The target was a glyoxalase-like domain-containing protein.

Target sequence: MHRSRVSTVLIDVPREQASRSAQFWAGALGVRADSPPGEPQYVTLHGALPGLVTAVQALEEGEARYHLDIETDDVDAEVERLVGLGAVEESSWQGCRTLRVPGGQLVCVIPLHSDPDEFAARATSWP

Starting minibinder: MSLKEKFLEIMRKYGWDDPGEAFMFYVRGMVFRPDGTPSRPLSQEEWKEILEAAREAAKEIKAEQ

Co-folded model of the target and the binder:
């Protein structure tokens, strides 16, 4: 038995487009874009999607895409569950357990990071 | 500056109180660069340590509200 939830929506864009994309999405969603100083890889769109962390992430290579993070209290169990549904684990995404799902999209399975009460309230339990 | 104090600074600067959001901002936007850019995956031990600091900071921020 373990629990999981979708926790984060990532708007992945080529690095050279990241600033322009972040400004577009902040305007489109009516929120502020917040980033660390310097050459930010990650720009937070605070409050853009209720209940979810939402951010623009710069890609070093590859085409623009979206992906979801799935937060779980048991990474091995959740990866196993998703593979049983048809996902295929890819081994090279920054140490996250990155899966490609039917349809070709990516998901990242990651350990707990939410407020514990938030996770408990929103997560689905799996047998 | 302790890691908790860094998270307090982040949360106060941006007006956030969610530990997961601040944690992801830090690890994906600041850790492992000379300027905070991530350069390698976190170990489970690093993940837990950083997360605990974010959670403690969020408790303090929420207590102020």
């Amino acid at each position: 038995m373990h629990r999981s939830r979708v926790s984060t929506v990532l708007i992945d864009v080529p690095r050279e487009q990241a600033s322009r994309s972040a400004q577009f999405w902040a305007g489109a969603l009516g929120v502020r874009a917040d980033s660390p100083p310097g050459e930010p890889q990650y720009v937070t769109l605070h409050g853009a999607l209720p209940g979810l962390v939402t951010a623009v992430q710069a890609l070093e290579e590859g085409e623009a895409r979206y992906h979801l993070d799935i937060e779980t209290d048991d990474v091995d169990a959740e990866v196993e569950r998703l593979v049983g549904l048809g996902a295929v684990e890819e081994s090279s995404w920054q140490g996250c357990r990155t899966l490609r799902v039917p349809g070709g999209q990516l998901v990242c399975v990651i350990p707990l990071h939410s407020d514990p009460d938030e996770f408990a309230a929103r997560a689905t339990s799996w047998p | 500056m302790s890691l908790k104090e860094k998270f307090l600074e982040i949360m106060r600067k941006y007006g956030w109180d969610d530990p997961g959001e601040a944690f992801m901002f830090y690890v994906r936007g600041m850790v492992f660069r000379p300027d905070g850019t991530p350069s390698r995956p976190l170990s489970q031990e690093e993940w837990k340590e950083i997360l605990e600091a974010a959670r403690e900071a969020a408790k303090e921020i929420k207590a102020e509200q």

All structures and binding outcomes described here came from computation, and none was measured.

Round 1 tried Met24Val/Phe25Tyr in the binder's second helix, and the variant ranked far lower than the starting design. Met24 had rested against target His113, and Phe25 against target Ser35, Pro36 and Tyr42. The variant could not be placed reliably on the target. Valine's shorter reach or tyrosine's added hydroxyl may have spoiled the fit.

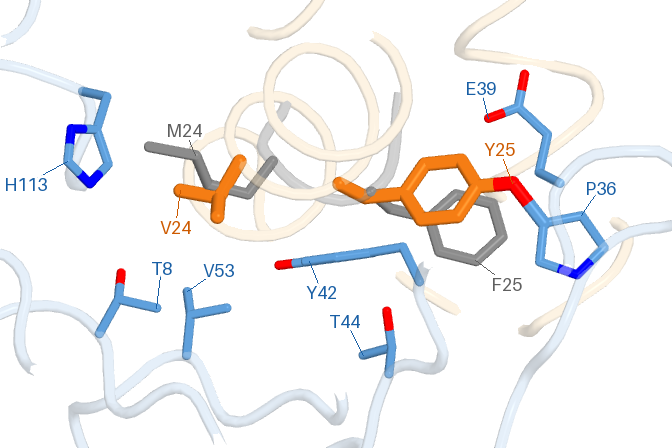
Met24Val/Phe25Tyr, with old side chains in gray, new ones in orange and target residues, including Pro36, Tyr42 and His113, in blue. Only one of the repeated predictions is pictured each time, with dashes for its possible hydrogen bonds; a bond that most other predictions lack is treated as absent in the text.

In round 2, Phe25Leu/Arg33Asn sent computed binding sharply down. No dependable binding mode emerged. The binder's loop residue Arg33 had made no lasting contact, so losing the Phe25 ring beside target Pro36 and Tyr42 seemed the likelier cause.

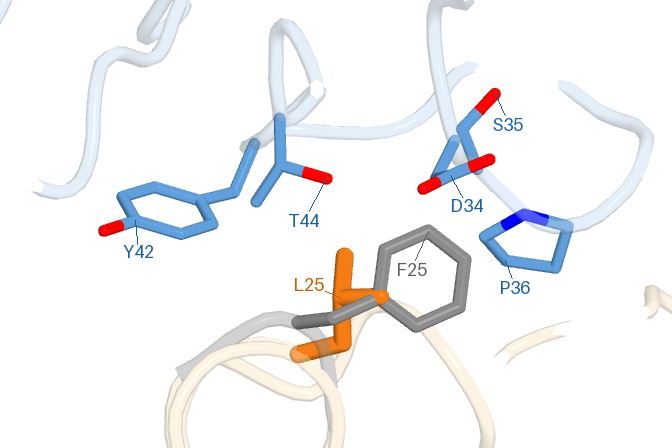
Phe25Leu beside target Ser35, Pro36 and Tyr42.

Round 3 combined the loop mutations Gly15Phe/Arg33Tyr, which were predicted to be strongly deleterious. Binder Gly15 had only grazed target His46, and Arg33 had no steady partner. The new complex was uncertain, but the loop may have needed glycine's small size or backbone freedom.

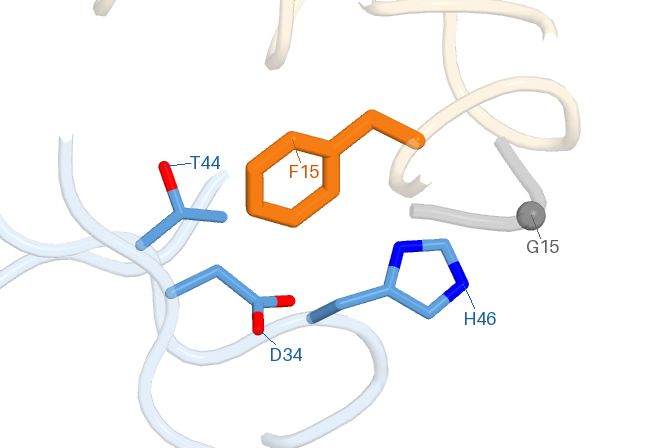
Gly15Phe, laid onto the earlier design's pose, near target Asp34, Thr44 and His46.

With Trp16Met in round 4, the modelled interface deteriorated. This loop tryptophan had lain against target Asp34, Thr44 and His46 and hydrogen-bonded to His46, whereas methionine merely brushed Asp34. Binder Phe25 gained contact with target Asp34 but left Tyr42, binder Pro19 left target Asp115, and binder Gly20 lost its backbone hydrogen bond with target His113. The broad indole apparently helped seat the neighboring helix.

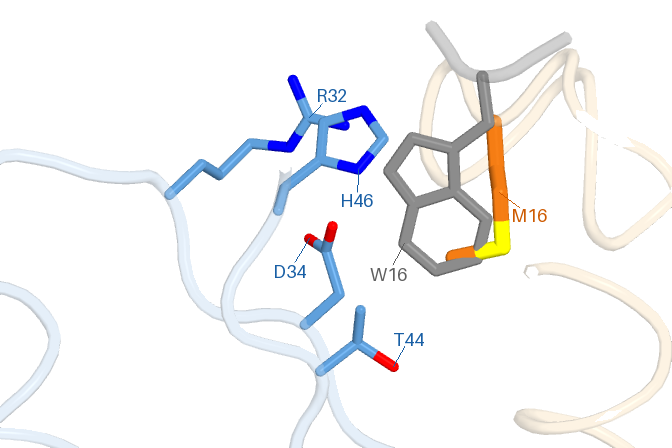
Trp16Met with target Arg32, Asp34, Thr44 and His46.

Round 5 introduced Met24Glu alone, giving what was expected to be a much weaker binder. Methionine had packed against target His113, while the glutamate variant found no convincing placement. A charged group was probably costly to bury where a flexible, nonpolar chain had fitted.

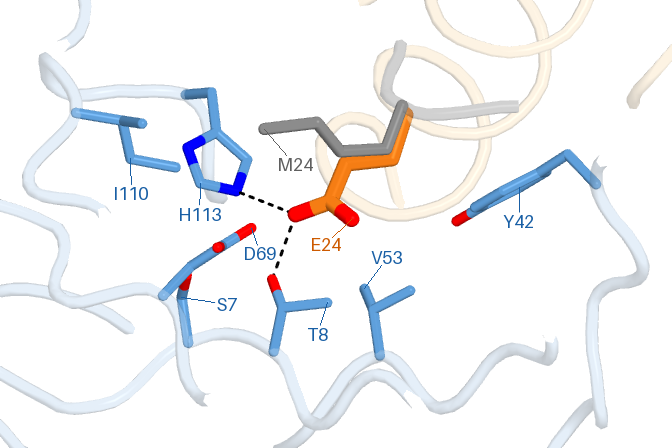
Met24Glu among target Val53, Asp69, Ile110 and His113.

Phe25Val/Pro38Leu, in round 6, ranked far lower. Its contacts could not be assigned with confidence. Binder Pro38, in a loop, had only skimmed target Gln41, so suspicion fell again on position 25, where valine could hardly span target Ser35, Pro36 and Tyr42.

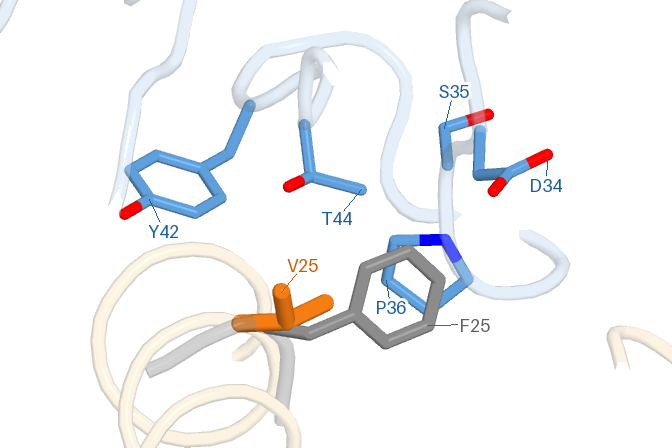
Phe25Val next to target Ser35, Pro36 and Tyr42.

Round 7 placed Glu21Arg/Arg28Phe in the second helix, and computed binding went down steeply. Binder Glu21 had touched target Thr44 and hydrogen-bonded to His46. Binder Arg28 had lain along target Leu10 and Tyr42 and formed a salt bridge with Asp69. Reversing one charge or removing the other could explain why no reliable complex emerged.

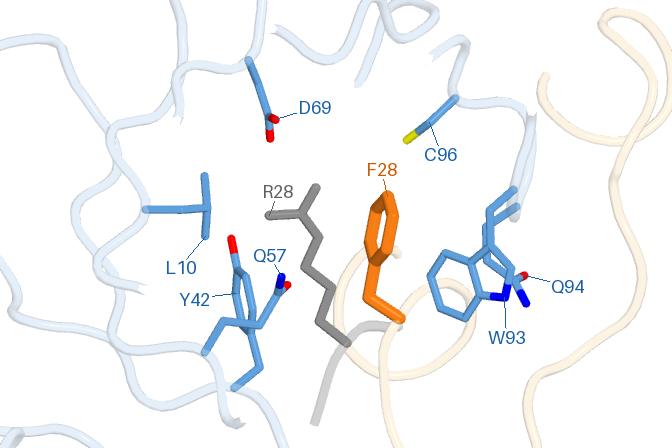
Arg28Phe with target Leu10, Tyr42 and Asp69.

In round 8, Trp16Asn was predicted to be highly deleterious. The binder's position became uncertain. Asparagine could offer hydrogen bonds, but like methionine it lacked the large, flat ring that had covered target Asp34, Thr44 and His46, which suggested that this coverage mattered.

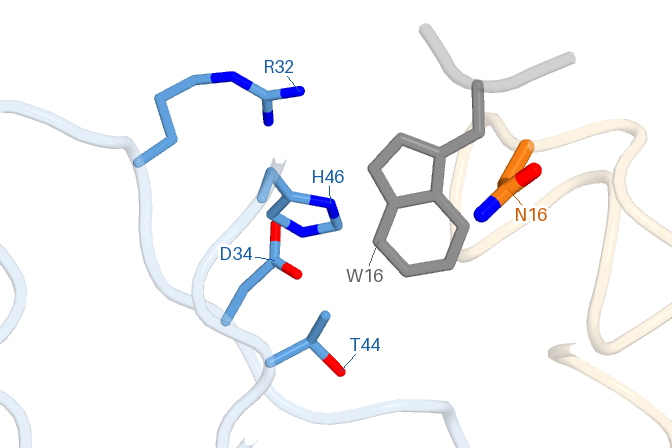
Trp16Asn near target Asp34, Thr44 and His46.

Round 9 tried Tyr14Phe/Lys62Arg, which ranked higher and replaced the start as the best design so far. In the first helix, Phe14 gave up tyrosine's hydrogen bond to the target Ser35 backbone, but kept its packing against Asp34 and its backbone hydrogen bond to Arg32. In the third helix, Arg62 preserved the salt bridge with target Asp115. Binder Trp16 also gained a hydrogen bond to target Asp34. That may have helped, though neither mutation could be credited alone.

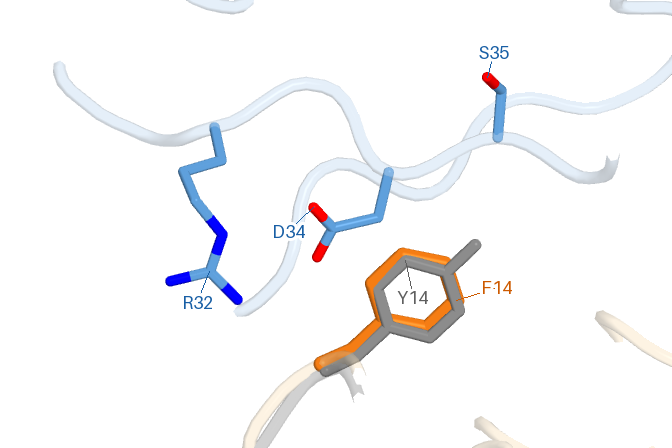
Tyr14Phe beside target Arg32, Asp34 and Ser35.

Adding Gly20Ser/Met24Phe to that design in round 10 made the modelled interface deteriorate severely. In the second helix, Gly20 had shared a backbone hydrogen bond with target His113, and Met24 had contacted target Ile110 and His113. The larger replacements may have crowded this close approach, although no trustworthy structure was available to show it.

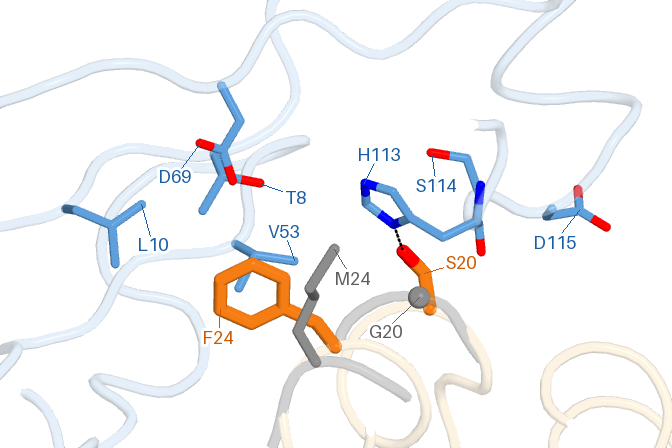
Gly20Ser/Met24Phe among target Val53, His113, Ser114 and Asp115.

With Trp47Tyr in round 11, computed binding went up, and the mutation was kept. The third-helix tryptophan had packed against target Cys96, Ile110 and Pro111. Tyrosine stayed against Pro111 and hydrogen-bonded to the backbone of target Pro111 and Leu112, while binder Arg28 lost contact with target Leu10. A smaller ring bearing a hydroxyl seemed to suit this stretch of accessible backbone.

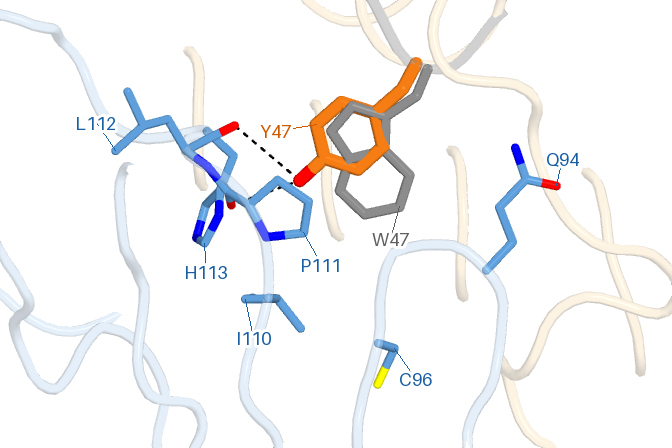
Trp47Tyr with target Cys96, Ile110, Pro111 and Leu112.

Round 12 tested Leu42Phe in a binder loop. It was predicted to be neutral and was not carried forward. Leucine had scarcely reached target Gln94, whereas Phe42 hydrogen-bonded to it through its own backbone. The added bond brought no evident advantage.

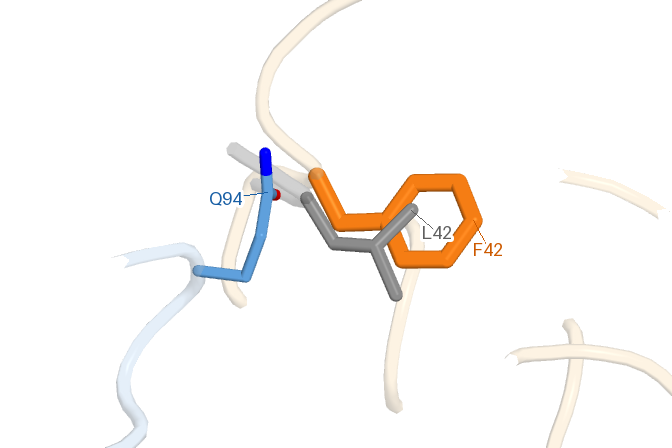
Leu42Phe near target Gln94.

Gly20Ala/Arg28His, in round 13, ranked far below the best design so far. Ala20 packed against target His113, which glycine had by then only grazed. His28 kept contact with target Tyr42 and hydrogen-bonded to Gln57, but the salt bridge with Asp69 disappeared. Elsewhere, binder Met24 gained target Val53, binder Pro19 and Arg55 lost their packing against target Asp115 and Pro116 respectively, and binder Asp18 no longer lay near the like charge of target Glu118. Losing the salt bridge was a plausible cause, though the paired mutations left it unproven.

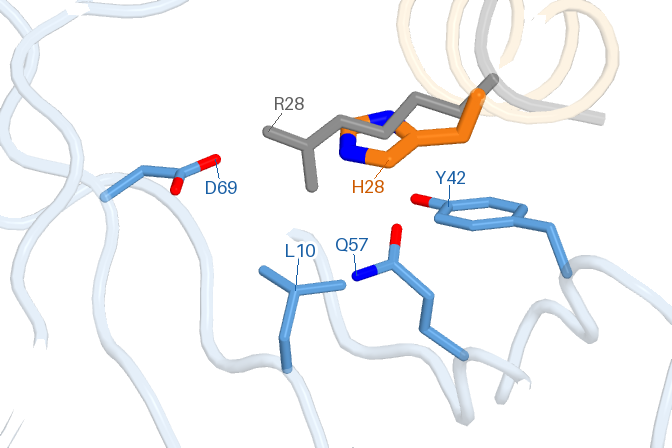
Arg28His among target Leu10, Tyr42, Gln57 and Asp69.

Round 14 made Glu21Leu/Asp35Asn, and the result was expected to be a far weaker binder. No credible bound arrangement was found. Binder Asp35, in a loop, had lacked a stable partner, which pointed toward position 21: leucine could not reproduce glutamate's hydrogen bond to target His46.

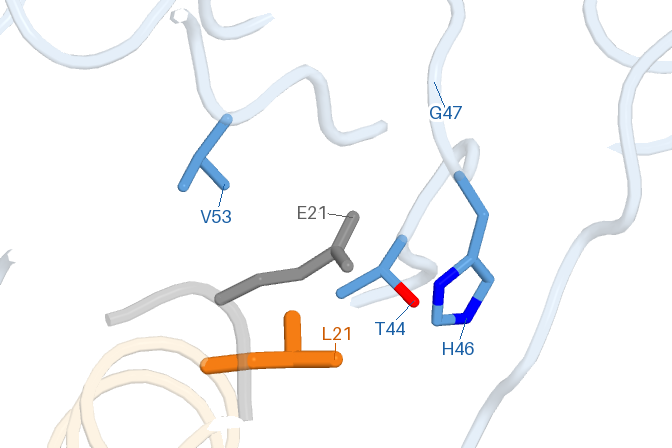
Glu21Leu beside target Thr44, His46, Gly47 and Val53.

In round 15, the binder loop mutation Phe32Met lowered computed binding. Phenylalanine had made no persistent contact. Methionine lay against target Gln57, Leu59 and His67, with backbone hydrogen bonds to Ala58 and Glu60, and binder Arg28 regained target Leu10. These added contacts did not explain the decline.

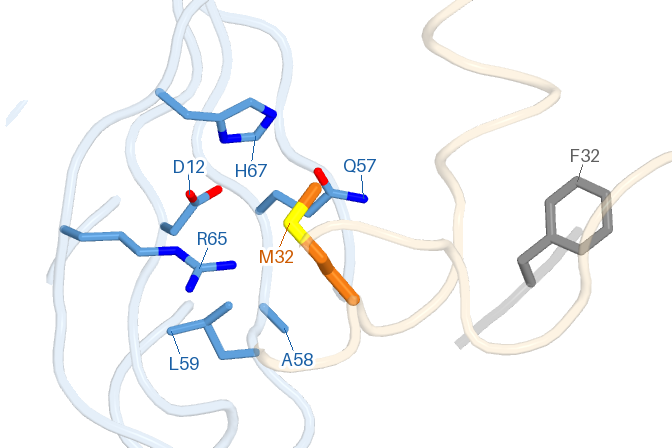
Phe32Met, with the old binder laid onto the new pose, near target Gln57, Ala58, Leu59 and His67.

Round 16 paired Gly20Ala/Leu51Val; the modelled interface improved, and both were kept. Ala20 settled against target Ser114, which glycine had only brushed, while Val51 in the third helix retained leucine's contact with target His113. Binder Trp16 gained a hydrogen bond to target His46, and binder Met24 reached target Val53. Binder Tyr47 gained packing against target Ile110 but lost its bond to the Leu112 backbone. Alanine was thus acceptable at position 20, at least alongside Val51, which made Arg28His the likelier problem in round 13. The smaller valine may also have made room for it.

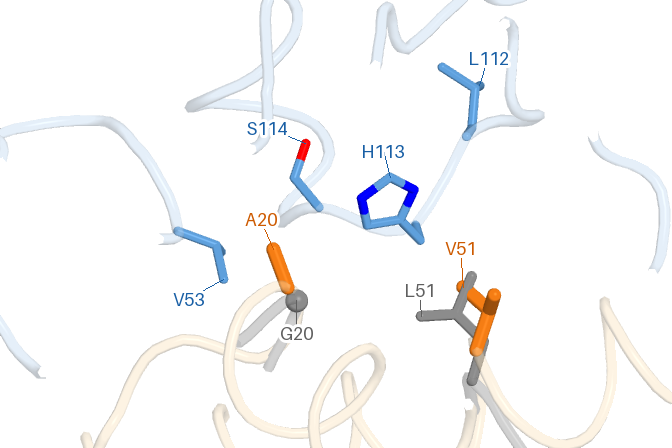
Gly20Ala/Leu51Val with target Val53, Leu112, His113 and Ser114.

The best design overall carried Tyr14Phe/Gly20Ala/Trp47Tyr/Leu51Val/Lys62Arg. It ranked far higher than the start, and its interface was predicted with confidence.

Final sequence: MSLKEKFLEIMRKFGWDDPAEAFMFYVRGMVFRPDGTPSRPLSQEEYKEIVEAAREAAKEIRAEQ

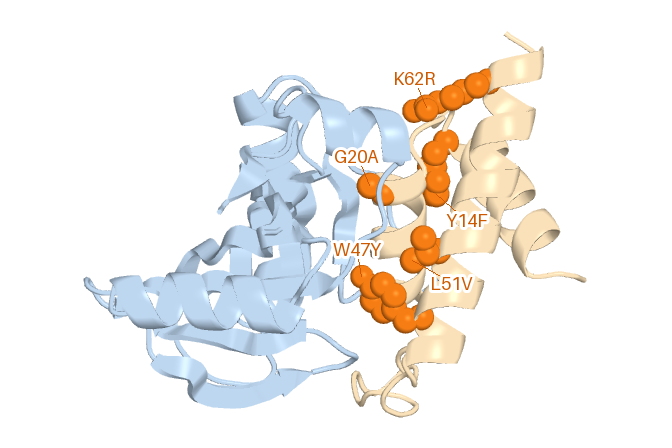
The whole final complex, with the target in pale blue, the binder in pale orange and side chains that differ from the start as orange spheres.

Against this target, the predictions favored a binder with tryptophan at 16, covering target Asp34, Thr44 and His46, and a flexible, nonpolar methionine at 24, against target Val53. Single mutations supported both. Paired mutations suggested, less directly, keeping glutamate at 21 for target His46, phenylalanine at 25 for target Pro36 and Tyr42, and arginine at 28 for target Asp69.

Along the target segment from Ile110 to Glu118, the predictions favored tyrosine at binder position 47, combining ring packing with hydrogen bonding. They also favored small nonpolar residues at 20 and 51 together. Arginine at 62, which ended up bridging to target Asp115 and Glu118, was favored jointly with phenylalanine at 14, against target Asp34. They argued against shrinking binder Trp16, putting a negative charge at 24, and probably against replacing Phe25, removing the charges at 21 and 28, or adding bulk at 15. Extra loop contacts from binder positions 32 and 42 brought no predicted gain.